Engineer: The target is the CDI immunity protein domain-containing protein from Bacillales, and the binder is a nanobody. Residues are numbered sequentially along each chain.

Target sequence: MDNEIYYVKDTQEKVKNMEAYYNTLGYGYFLEALNEFKNGKGFGIGYTSCYFATECTPNDEEYFGDTGVNFTTTPPVTGTEVHSIVDYKVFFEYLLKIAQEYLSIFPEDKLIVEGDLAQIKKRLGIEIRK

Starting binder: QVQLVESGGGSVQPGGSLRLSCVVSGYTLSKLQPGWFRQVPGKGLEWVSGIDNFIGGTYYADSVKGRFTISQDNAKNTVYLQMNSLKPEDTAMYYCAARPVVSSPIYSKDYWGKGTQVTVSS

The predicted pose of the binder on its target:
Amino acid sequence: MDNEIYYVKDTQEKVKNMEAYYNTLGYGYFLEALNEFKNGKGFGIGYTSCYFATECTPNDEEYFGDTGVNFTTTPPVTGTEVHSIVDYKVFFEYLLKIAQEYLSIFPEDKLIVEGDLAQIKKRLGIEIRK
Amino acid sequence: QVQLVESGGGSVQPGGSLRLSCVVSGYTLSKLQPGWFRQVPGKGLEWVSGIDNFIGGTYYADSVKGRFTISQDNAKNTVYLQMNSLKPEDTAMYYCAARPVVSSPIYSKDYWGKGTQVTVSS
């Protein structure tokens, strides 16, 4: 495969691509994706995916650095493979927003969702400051 | 064991038609993102067409749009490429390929067939 990869530089475009991932994921796969995230693993659906820097070493083709979450979209949705890398804080803040939206519709999943979010926060080293 | 087996290639005159088939075994086709790629010797791999089984829809490279039609038959676990109005530049090895709809970005692999030759010449 000789496809080139486009790395998004604009912060607003990165956020839009992250939003598009969750729109594709919808509510139907949210709990499954969340479970993978708490285990430090990415999750792909259709032609979009995300994965964590901690899943790769510098020798891996998928390596993009030592930190962050890479949101990818592939052809045919885009003309080339597009990578949008966000830091863990941006990733987690947006995940909280989506989780709140999910729980507004499926409140019965509150314990599972909040438990998974706590484990993700701990794994990513995101500390609450008072 | 996932296998993709293409058939239906051959030689045809310009303006002719061919229909390629890709039989999938070892995986339910409706849970895959199938597509067709082609390669001319000495050149890179070119995406031709694909089906999005998650959100729905069919997609085509500009070079084949209006001439090629992708479809699938889930009961036969088979992907098709109907190729009409064939041109000499369509001559290539055609590959069936597929990615799972639900995937691990690091650990999932794309599945590939061995290809079928299409030759368009006078």
């Amino acid at each position: 495969m000789d496809n080139e990869i486009y790395y998004v530089k604009d912060t607003q475009e990165k956020v839009k691509n992250m939003e598009a991932y969750y729109n594709t994921l919808g509510y139907g796969y949210f709990l499954e994706a969340l479970n993978e995230f708490k285990n430090g693993k990415g999750f792909g659906i259709g032609y979009t995916s995300c994965y964590f820097a901690t899943e790769c070493t510098p020798n891996d083709e998928e390596y993009f650095g030592d930190t962050g979450v890479n949101f990818t979209t592939t052809p045919p949705v885009t003309g080339t493979e597009v990578h949008s890398i966000v830091d863990y804080k941006v990733f987690f803040e947006y995940l909280l927003k989506i989780a709140q939206e999910y729980l507004s519709i499926f409140p019965e999943d509150k314990l599972i969702v909040e438990g998974d979010l706590a484990q993700i926060k701990k794994r990513l080293g995101i500390e609450i400051r008072k | 064991q996932v296998q993709l087996v293409e058939s239906g290639g051959g030689s045809v005159q310009p303006g002719g038609s061919l229909r390629l088939s890709c039989v999938v075994s070892g995986y339910t086709l409706s849970k895959l993102q199938p597509g067709w790629f082609r390669q001319v010797p000495g050149k890179g791999l070119e995406w031709v067409s694909g089906i999005d089984n998650f959100i729905g829809g069919t997609y085509y490279a500009d070079s084949v749009k209006g001439r090629f039609t992708i479809s699938q038959d889930n009961a036969k676990n088979t992907v098709y490429l109907q190729m009409n109005s064939l041109k000499p530049e369509d001559t290539a090895m055609y590959y069936c390929a597929a990615r799972p709809v639900v995937s691990s970005p690091i650990y999932s692999k794309d599945y590939w067939g061995k290809g079928t030759q299409v030759t368009v010449s006078s």

Analyst: Structures and binding effects here are all computed predictions; nothing has been measured in a laboratory.

Engineer: The first design makes three swaps in the starting binder: Y59W in CDR2, and V102N and P105N in CDR3. What do the old residues do?

Analyst: The binder's Tyr59 sits against the target's Pro76. Val102 covers Tyr29 and Phe43, and Pro105 reaches Gly42, Phe43, Ser49 and Tyr51. With all three swaps, computed binding goes down sharply, so the starting binder remains the reference. The model no longer places any of the three new side chains with confidence. Two polar asparagines replacing nonpolar residues may be part of the reason, but the swaps can't be separated.

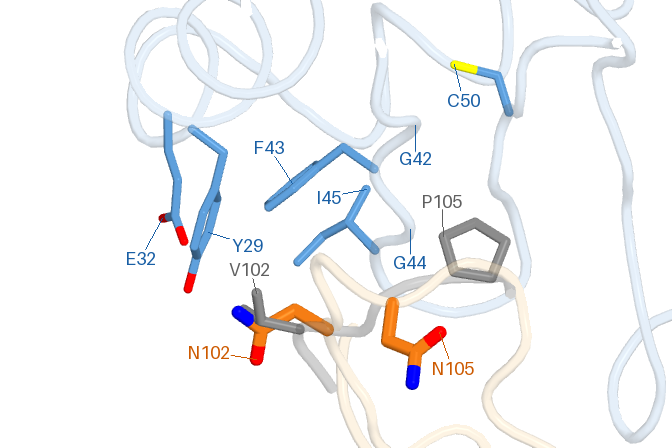
Close-up of V102N and P105N near the target's Tyr29, Phe43, Gly44 and Ile45, with old side chains gray, new ones orange and target residues blue. Here and below, any dashes link polar atoms that lie close in one sampled model; only those that persist from model to model count as bonds in the text.

Engineer: Next is a single swap in CDR2, F54L. What does the phenylalanine hold?

Analyst: Phe54 touches the target's Thr24, Tyr29 and Ile45. With leucine there, computed binding goes up, and this design becomes the reference. Leu54 keeps only Ile45, while the binder's Pro105 gains contact with Gly44. Fewer contacts at the swapped position don't explain a gain; perhaps the smaller side chain simply fits better.

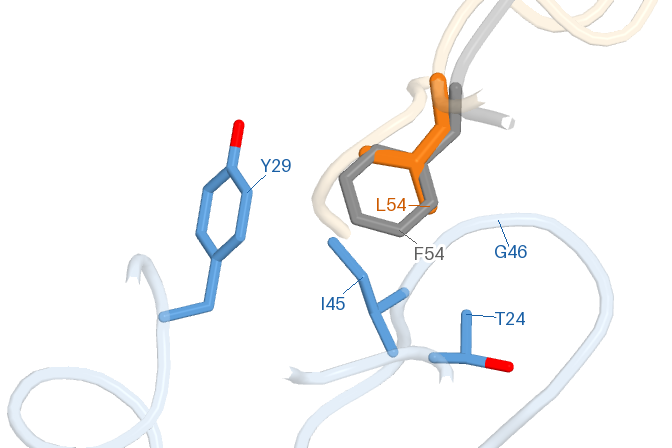
Close-up of F54L beside the target's Thr24, Tyr29 and Ile45.

Engineer: Now V102Q, on its own in CDR3. The valine faces Tyr29 and Phe43, as before?

Analyst: Yes, the same two target residues. Computed binding goes down, and the reference stays put. Gln102 still touches both, but Pro105 loses its contact with Gly44. A likely reason is that a longer, polar side chain suits this largely aromatic spot less well than a compact nonpolar one.

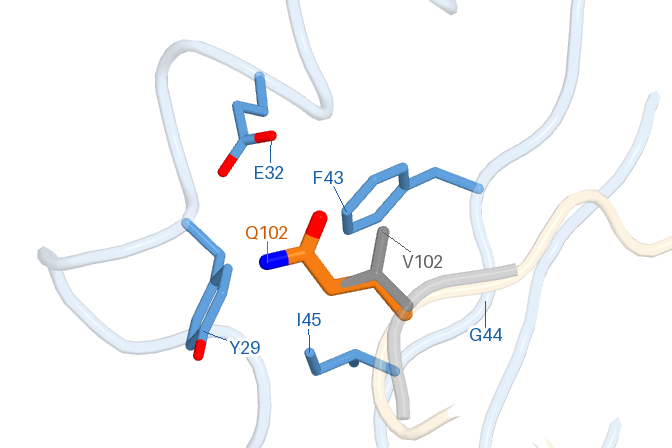
Close-up of V102Q beside the target's Tyr29 and Phe43.

Engineer: The next design combines G50V and L54F in CDR2 with K109N in CDR3. What do those positions contribute in the reference?

Analyst: Gly50 and Lys109 have no steady contact with the target, and Leu54 rests on Ile45. Computed binding goes down, so none of the three is kept. Val50 now meets Tyr47 and Pro76, Phe54 regains Thr24 and Tyr29 alongside Ile45, and the binder's Trp47 adds Pro75. Asn109 still touches nothing steadily, and Pro105 loses Gly44. The added contacts don't explain the drop, and the trio hides which swap matters.

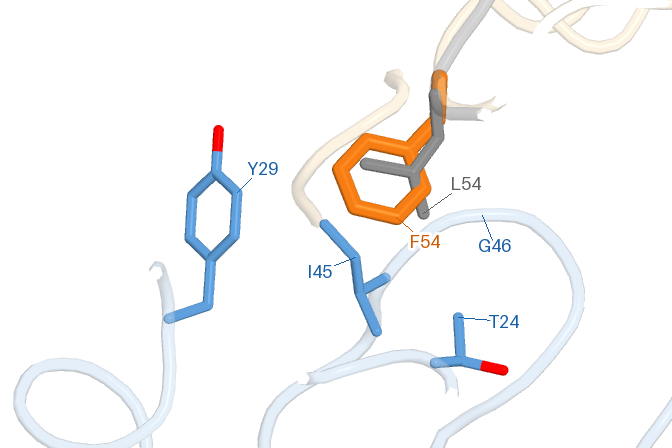
Close-up of L54F beside the target's Thr24, Tyr29 and Ile45.

Engineer: Q33D is next, in CDR1. What does the glutamine touch?

Analyst: Gln33 lies on the target's Gly46 and Tyr47. Computed binding goes down, and the glutamine stays in the reference. Asp33 keeps Tyr47 but gives up Gly46. Elsewhere, the binder's Arg99 gains a hydrogen bond to the target's Thr74, which evidently doesn't compensate. The shorter, charged side chain probably covers this patch less well.

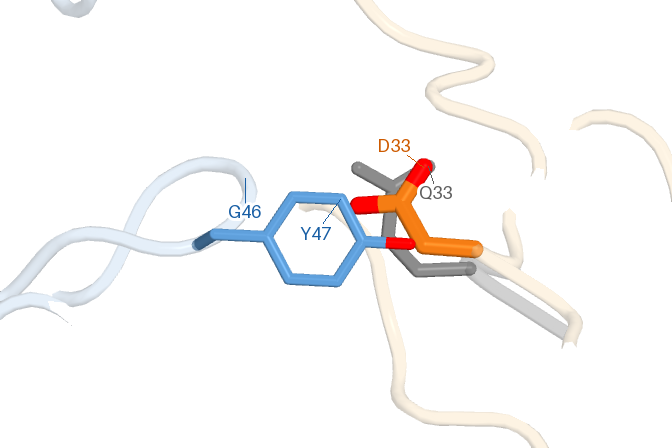
Close-up of Q33D beside the target's Gly46 and Tyr47.

Engineer: What about I106D, near the end of CDR3?

Analyst: Ile106 touches the target's Tyr51, Glu55 and Glu62. Computed binding goes down sharply, and the swap is dropped. Asp106 has no steady contact, and Pro105 loses Tyr51. The neighboring Tyr107 picks up Tyr51 and Glu62, but that is not enough. The likely reason is charge: an acidic side chain is a poor match for a site lined with two glutamates.

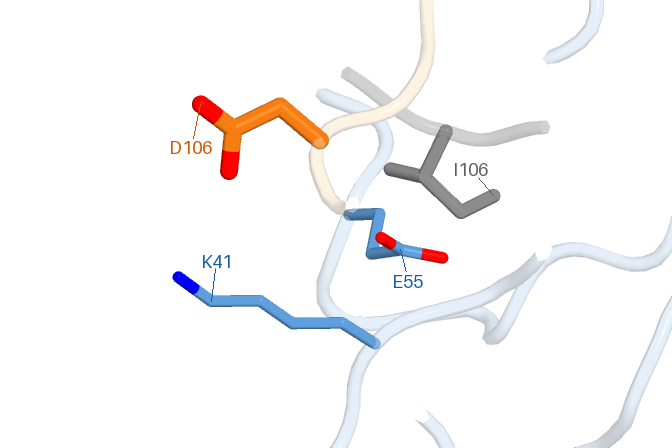
Close-up of I106D near the target's Lys41 and Glu55, with the old binder laid onto the new pose.

Engineer: Another triple: D52N in CDR2, with S103E and I106V in CDR3. What is at stake there?

Analyst: Asp52 touches the target's Tyr47, Ser103 pairs backbone to backbone with Gly44, and Ile106 has the contacts just described. Computed binding goes down sharply, leaving the reference unchanged. Yet Asn52 still touches Tyr47, and Glu103 keeps the backbone pairing and adds contact with Gly44. Val106 holds Tyr51 and Glu55 while exchanging Glu62 for Cys56. So the contacts don't account for so large a fall, and no single swap can be blamed.

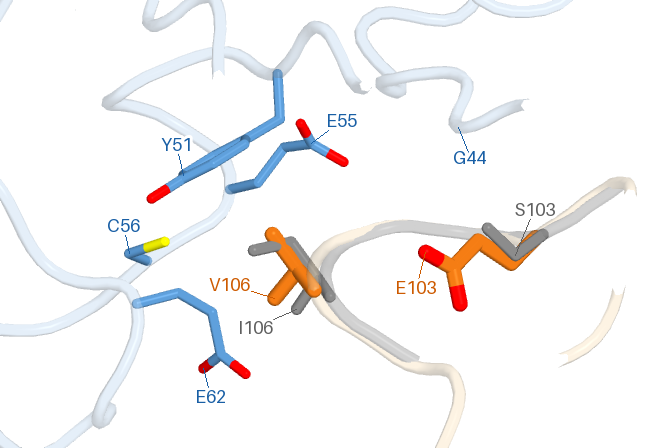
Close-up of S103E and I106V near the target's Gly44, Tyr51, Glu55, Cys56 and Glu62.

Engineer: Next, V101E alone in CDR3. Does the valine's side chain matter?

Analyst: The only listed contact for Val101 is a hydrogen bond between its backbone and that of the target's Gly46. Computed binding goes down with glutamate, so valine stays. The backbone bond survives, Glu101 adds a hydrogen bond to Tyr29, and Arg99 gains one to Thr74. One possible reason is that placing a charge at this interface costs more than the new bonds return.

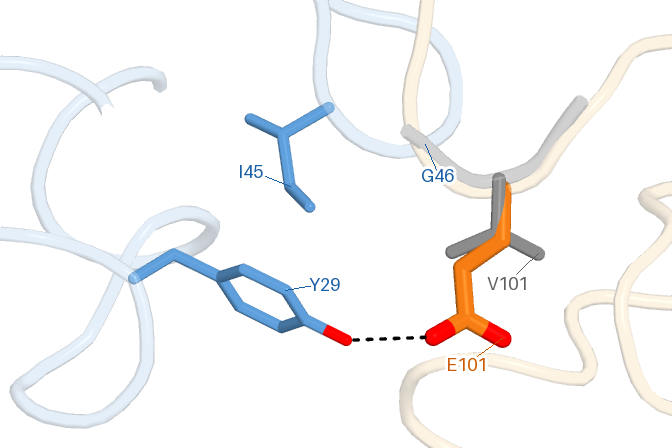
Close-up of V101E beside the target's Tyr29, Ile45 and Gly46.

Engineer: S103D now isolates an acidic swap at 103. What does it put at risk?

Analyst: Mainly that backbone pairing with the target's Gly44, the serine's one listed contact. Computed binding goes down, and the serine remains. The pairing itself is intact, but Asp103 makes no new contact. The likely problem is a charge brought to the interface with no partner to satisfy it.

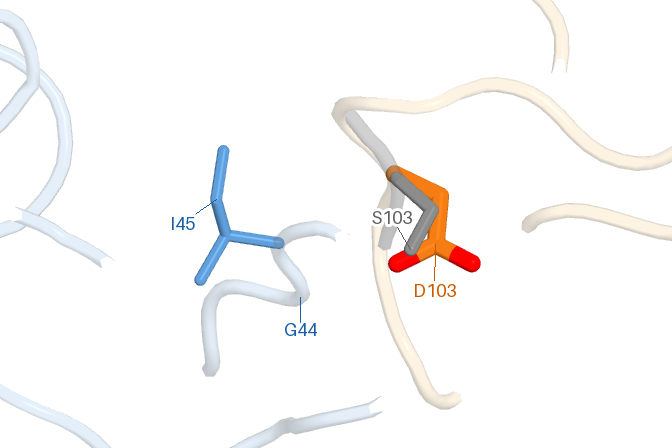
Close-up of S103D beside the target's Gly44 and Ile45.

Engineer: Same position, very different side chain: S103F.

Analyst: The serine it replaces offers the target little beyond its backbone. Computed binding goes up, and Phe103 enters the reference. It retains the pairing with Gly44 and its ring now covers Gly44, Ile45 and Ser49, although Gln33's contacts with Gly46 and Tyr47 weaken. A large aromatic side chain probably adds useful nonpolar contact here.

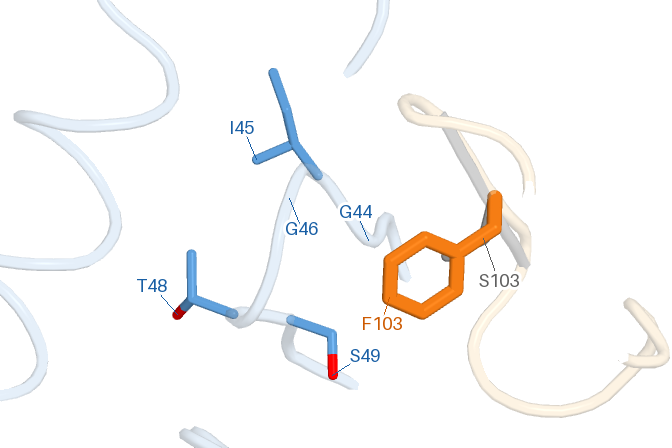
Close-up of S103F beside the target's Gly44, Ile45 and Ser49.

Engineer: The next design swaps D52Y and L54F in CDR2 and F103Y in CDR3. What does each start from?

Analyst: Asp52 touches Tyr47, Leu54 touches Ile45, and Phe103 has the contacts just listed. Computed binding goes down sharply, and all three swaps are left behind. On paper the interface looks richer. Tyr52 adds Pro76 and a hydrogen bond to the backbone of Pro75, Phe54 regains Thr24 and Tyr29, and Tyr103 adds a bond to the backbone of Thr48. Gln33 and Ile55 also gain contacts, while Ile51 loses its backbone hydrogen bond to Tyr47. These contacts don't explain the result, and the swaps can't be told apart.

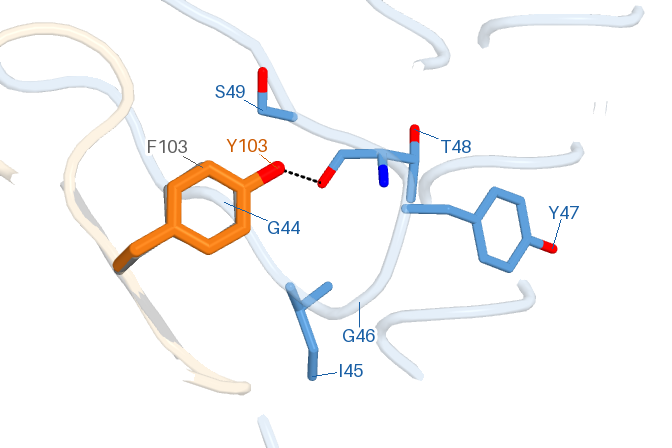
Close-up of F103Y near the target's Gly44, Ile45, Thr48 and Ser49.

Engineer: Back to 106, this time with a positive charge: I106R.

Analyst: The isoleucine still touches Tyr51, Glu55 and Glu62. Computed binding holds level, so the reference keeps isoleucine. Arg106 touches Tyr51, Glu55 and Cys56, bonds to the backbone of Glu55, and forms salt bridges with Asp60 and Glu62. Its charge suits these acidic neighbors, which may offset the nonpolar contact given up.

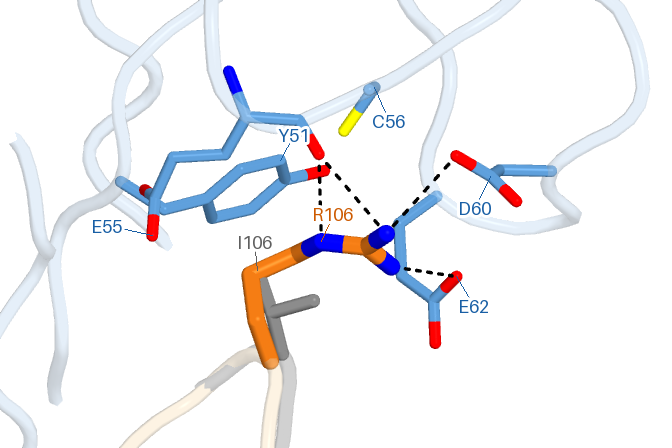
Close-up of I106R near the target's Tyr51, Glu55, Asp60 and Glu62.

Engineer: Next come I51V in CDR2, with F103L and Y107F in CDR3. What are they doing now?

Analyst: Ile51 makes a backbone hydrogen bond to the target's Tyr47, Phe103 covers Gly44, Ile45 and Ser49, and Tyr107 only grazes Glu55. Computed binding goes down sharply, and the reference is unchanged. Val51 and Phe107 behave much like their predecessors, but Leu103 keeps only Gly44. Ile106 also loses Glu62, while Gln33 regains Tyr47. The smaller side chain at 103 may contribute, though the design doesn't isolate it.

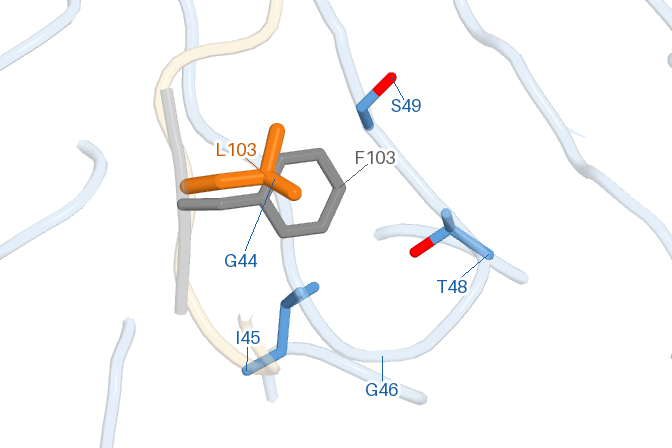
Close-up of F103L beside the target's Gly44, Ile45 and Ser49.

Engineer: Another set of three: Q33L in CDR1, Y59G in CDR2 and R99K in CDR3.

Analyst: In the reference, Gln33 makes only weak contact with Gly46 and Tyr47, Tyr59 rests on Pro76, and Arg99 has no steady contact. Computed binding goes up, and all three swaps are carried forward. Leu33 sits firmly on Gly46 and Tyr47, and Lys99 bonds to the backbone of Gly46 while touching Tyr47. Gly59 touches nothing, but Trp47 adds Val77. Ile51's backbone bond and Asp52's contact, both to Tyr47, are lost. Better cover over Gly46 and Tyr47 is a plausible reason, with credit shared among the three.

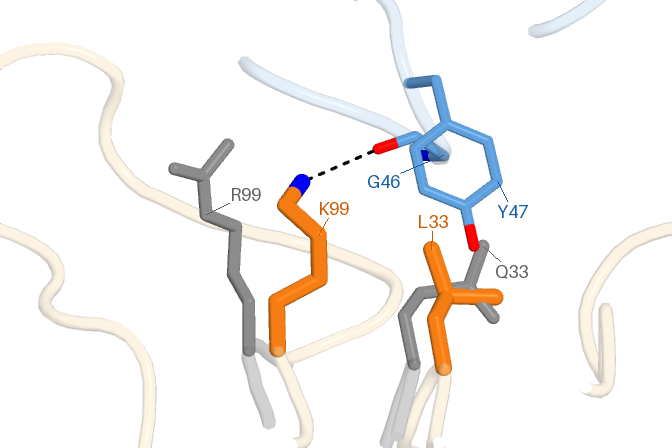
Close-up of Q33L and R99K beside the target's Gly46 and Tyr47.

Engineer: And V102Y, which puts an aromatic side chain where valine faces Tyr29 and Phe43?

Analyst: Computed binding goes down, and valine stays in the reference. Tyr102 touches the same two target residues, so the contacts don't show what is lost. The extra bulk may simply be unwelcome.

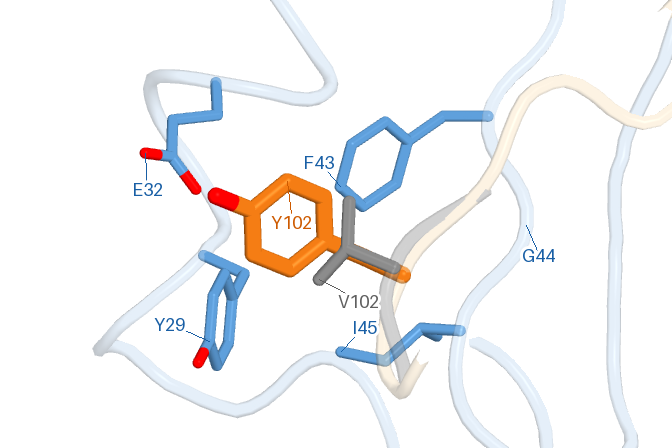
Close-up of V102Y beside the target's Tyr29 and Phe43.

Engineer: Which design stands as the overall best?

Analyst: The one carrying Q33L, F54L, Y59G, R99K and S103F. Its computed binding is far above that of the starting binder, and its modelled interface is confident.

Final binder: QVQLVESGGGSVQPGGSLRLSCVVSGYTLSKLLPGWFRQVPGKGLEWVSGIDNLIGGTGYADSVKGRFTISQDNAKNTVYLQMNSLKPEDTAMYYCAAKPVVFSPIYSKDYWGKGTQVTVSS

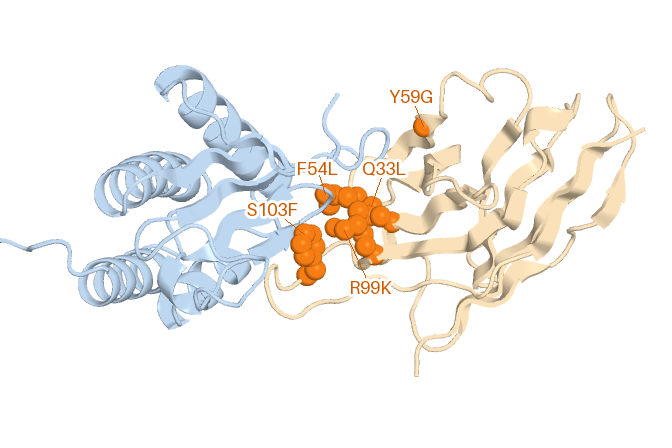
The whole final complex, with the target pale blue, the binder pale orange and the side chains that differ from the start shown as orange spheres.

Engineer: What, then, does this target want from a binder?

Analyst: The predictions favor a mostly nonpolar CDR3 lying along the target's strand residues 43 to 51. Position 103 favors a large aromatic: phenylalanine gains alone and aspartate loses alone, while glutamate, tyrosine and leucine appear only in losing combinations. Position 102 favors compact, nonpolar valine; glutamine and tyrosine each lose alone, and asparagine loses in company. Pro105 has the broadest contact and looks worth keeping, though its only replacement comes within a losing trio.

Position 106 accepts isoleucine or arginine about equally, but not aspartate, since Glu55 and Glu62 are close by. At 54, leucine beats phenylalanine in the one clean comparison. Leucine at 33 and lysine at 99 look good over Gly46 and Tyr47, but they were tested only together, along with glycine at 59.

Above all, avoid acidic side chains at 33, 101, 103 and 106: each one tried alone lowers computed binding. And don't judge a swap by its contact count, because several designs gain contacts and still fall.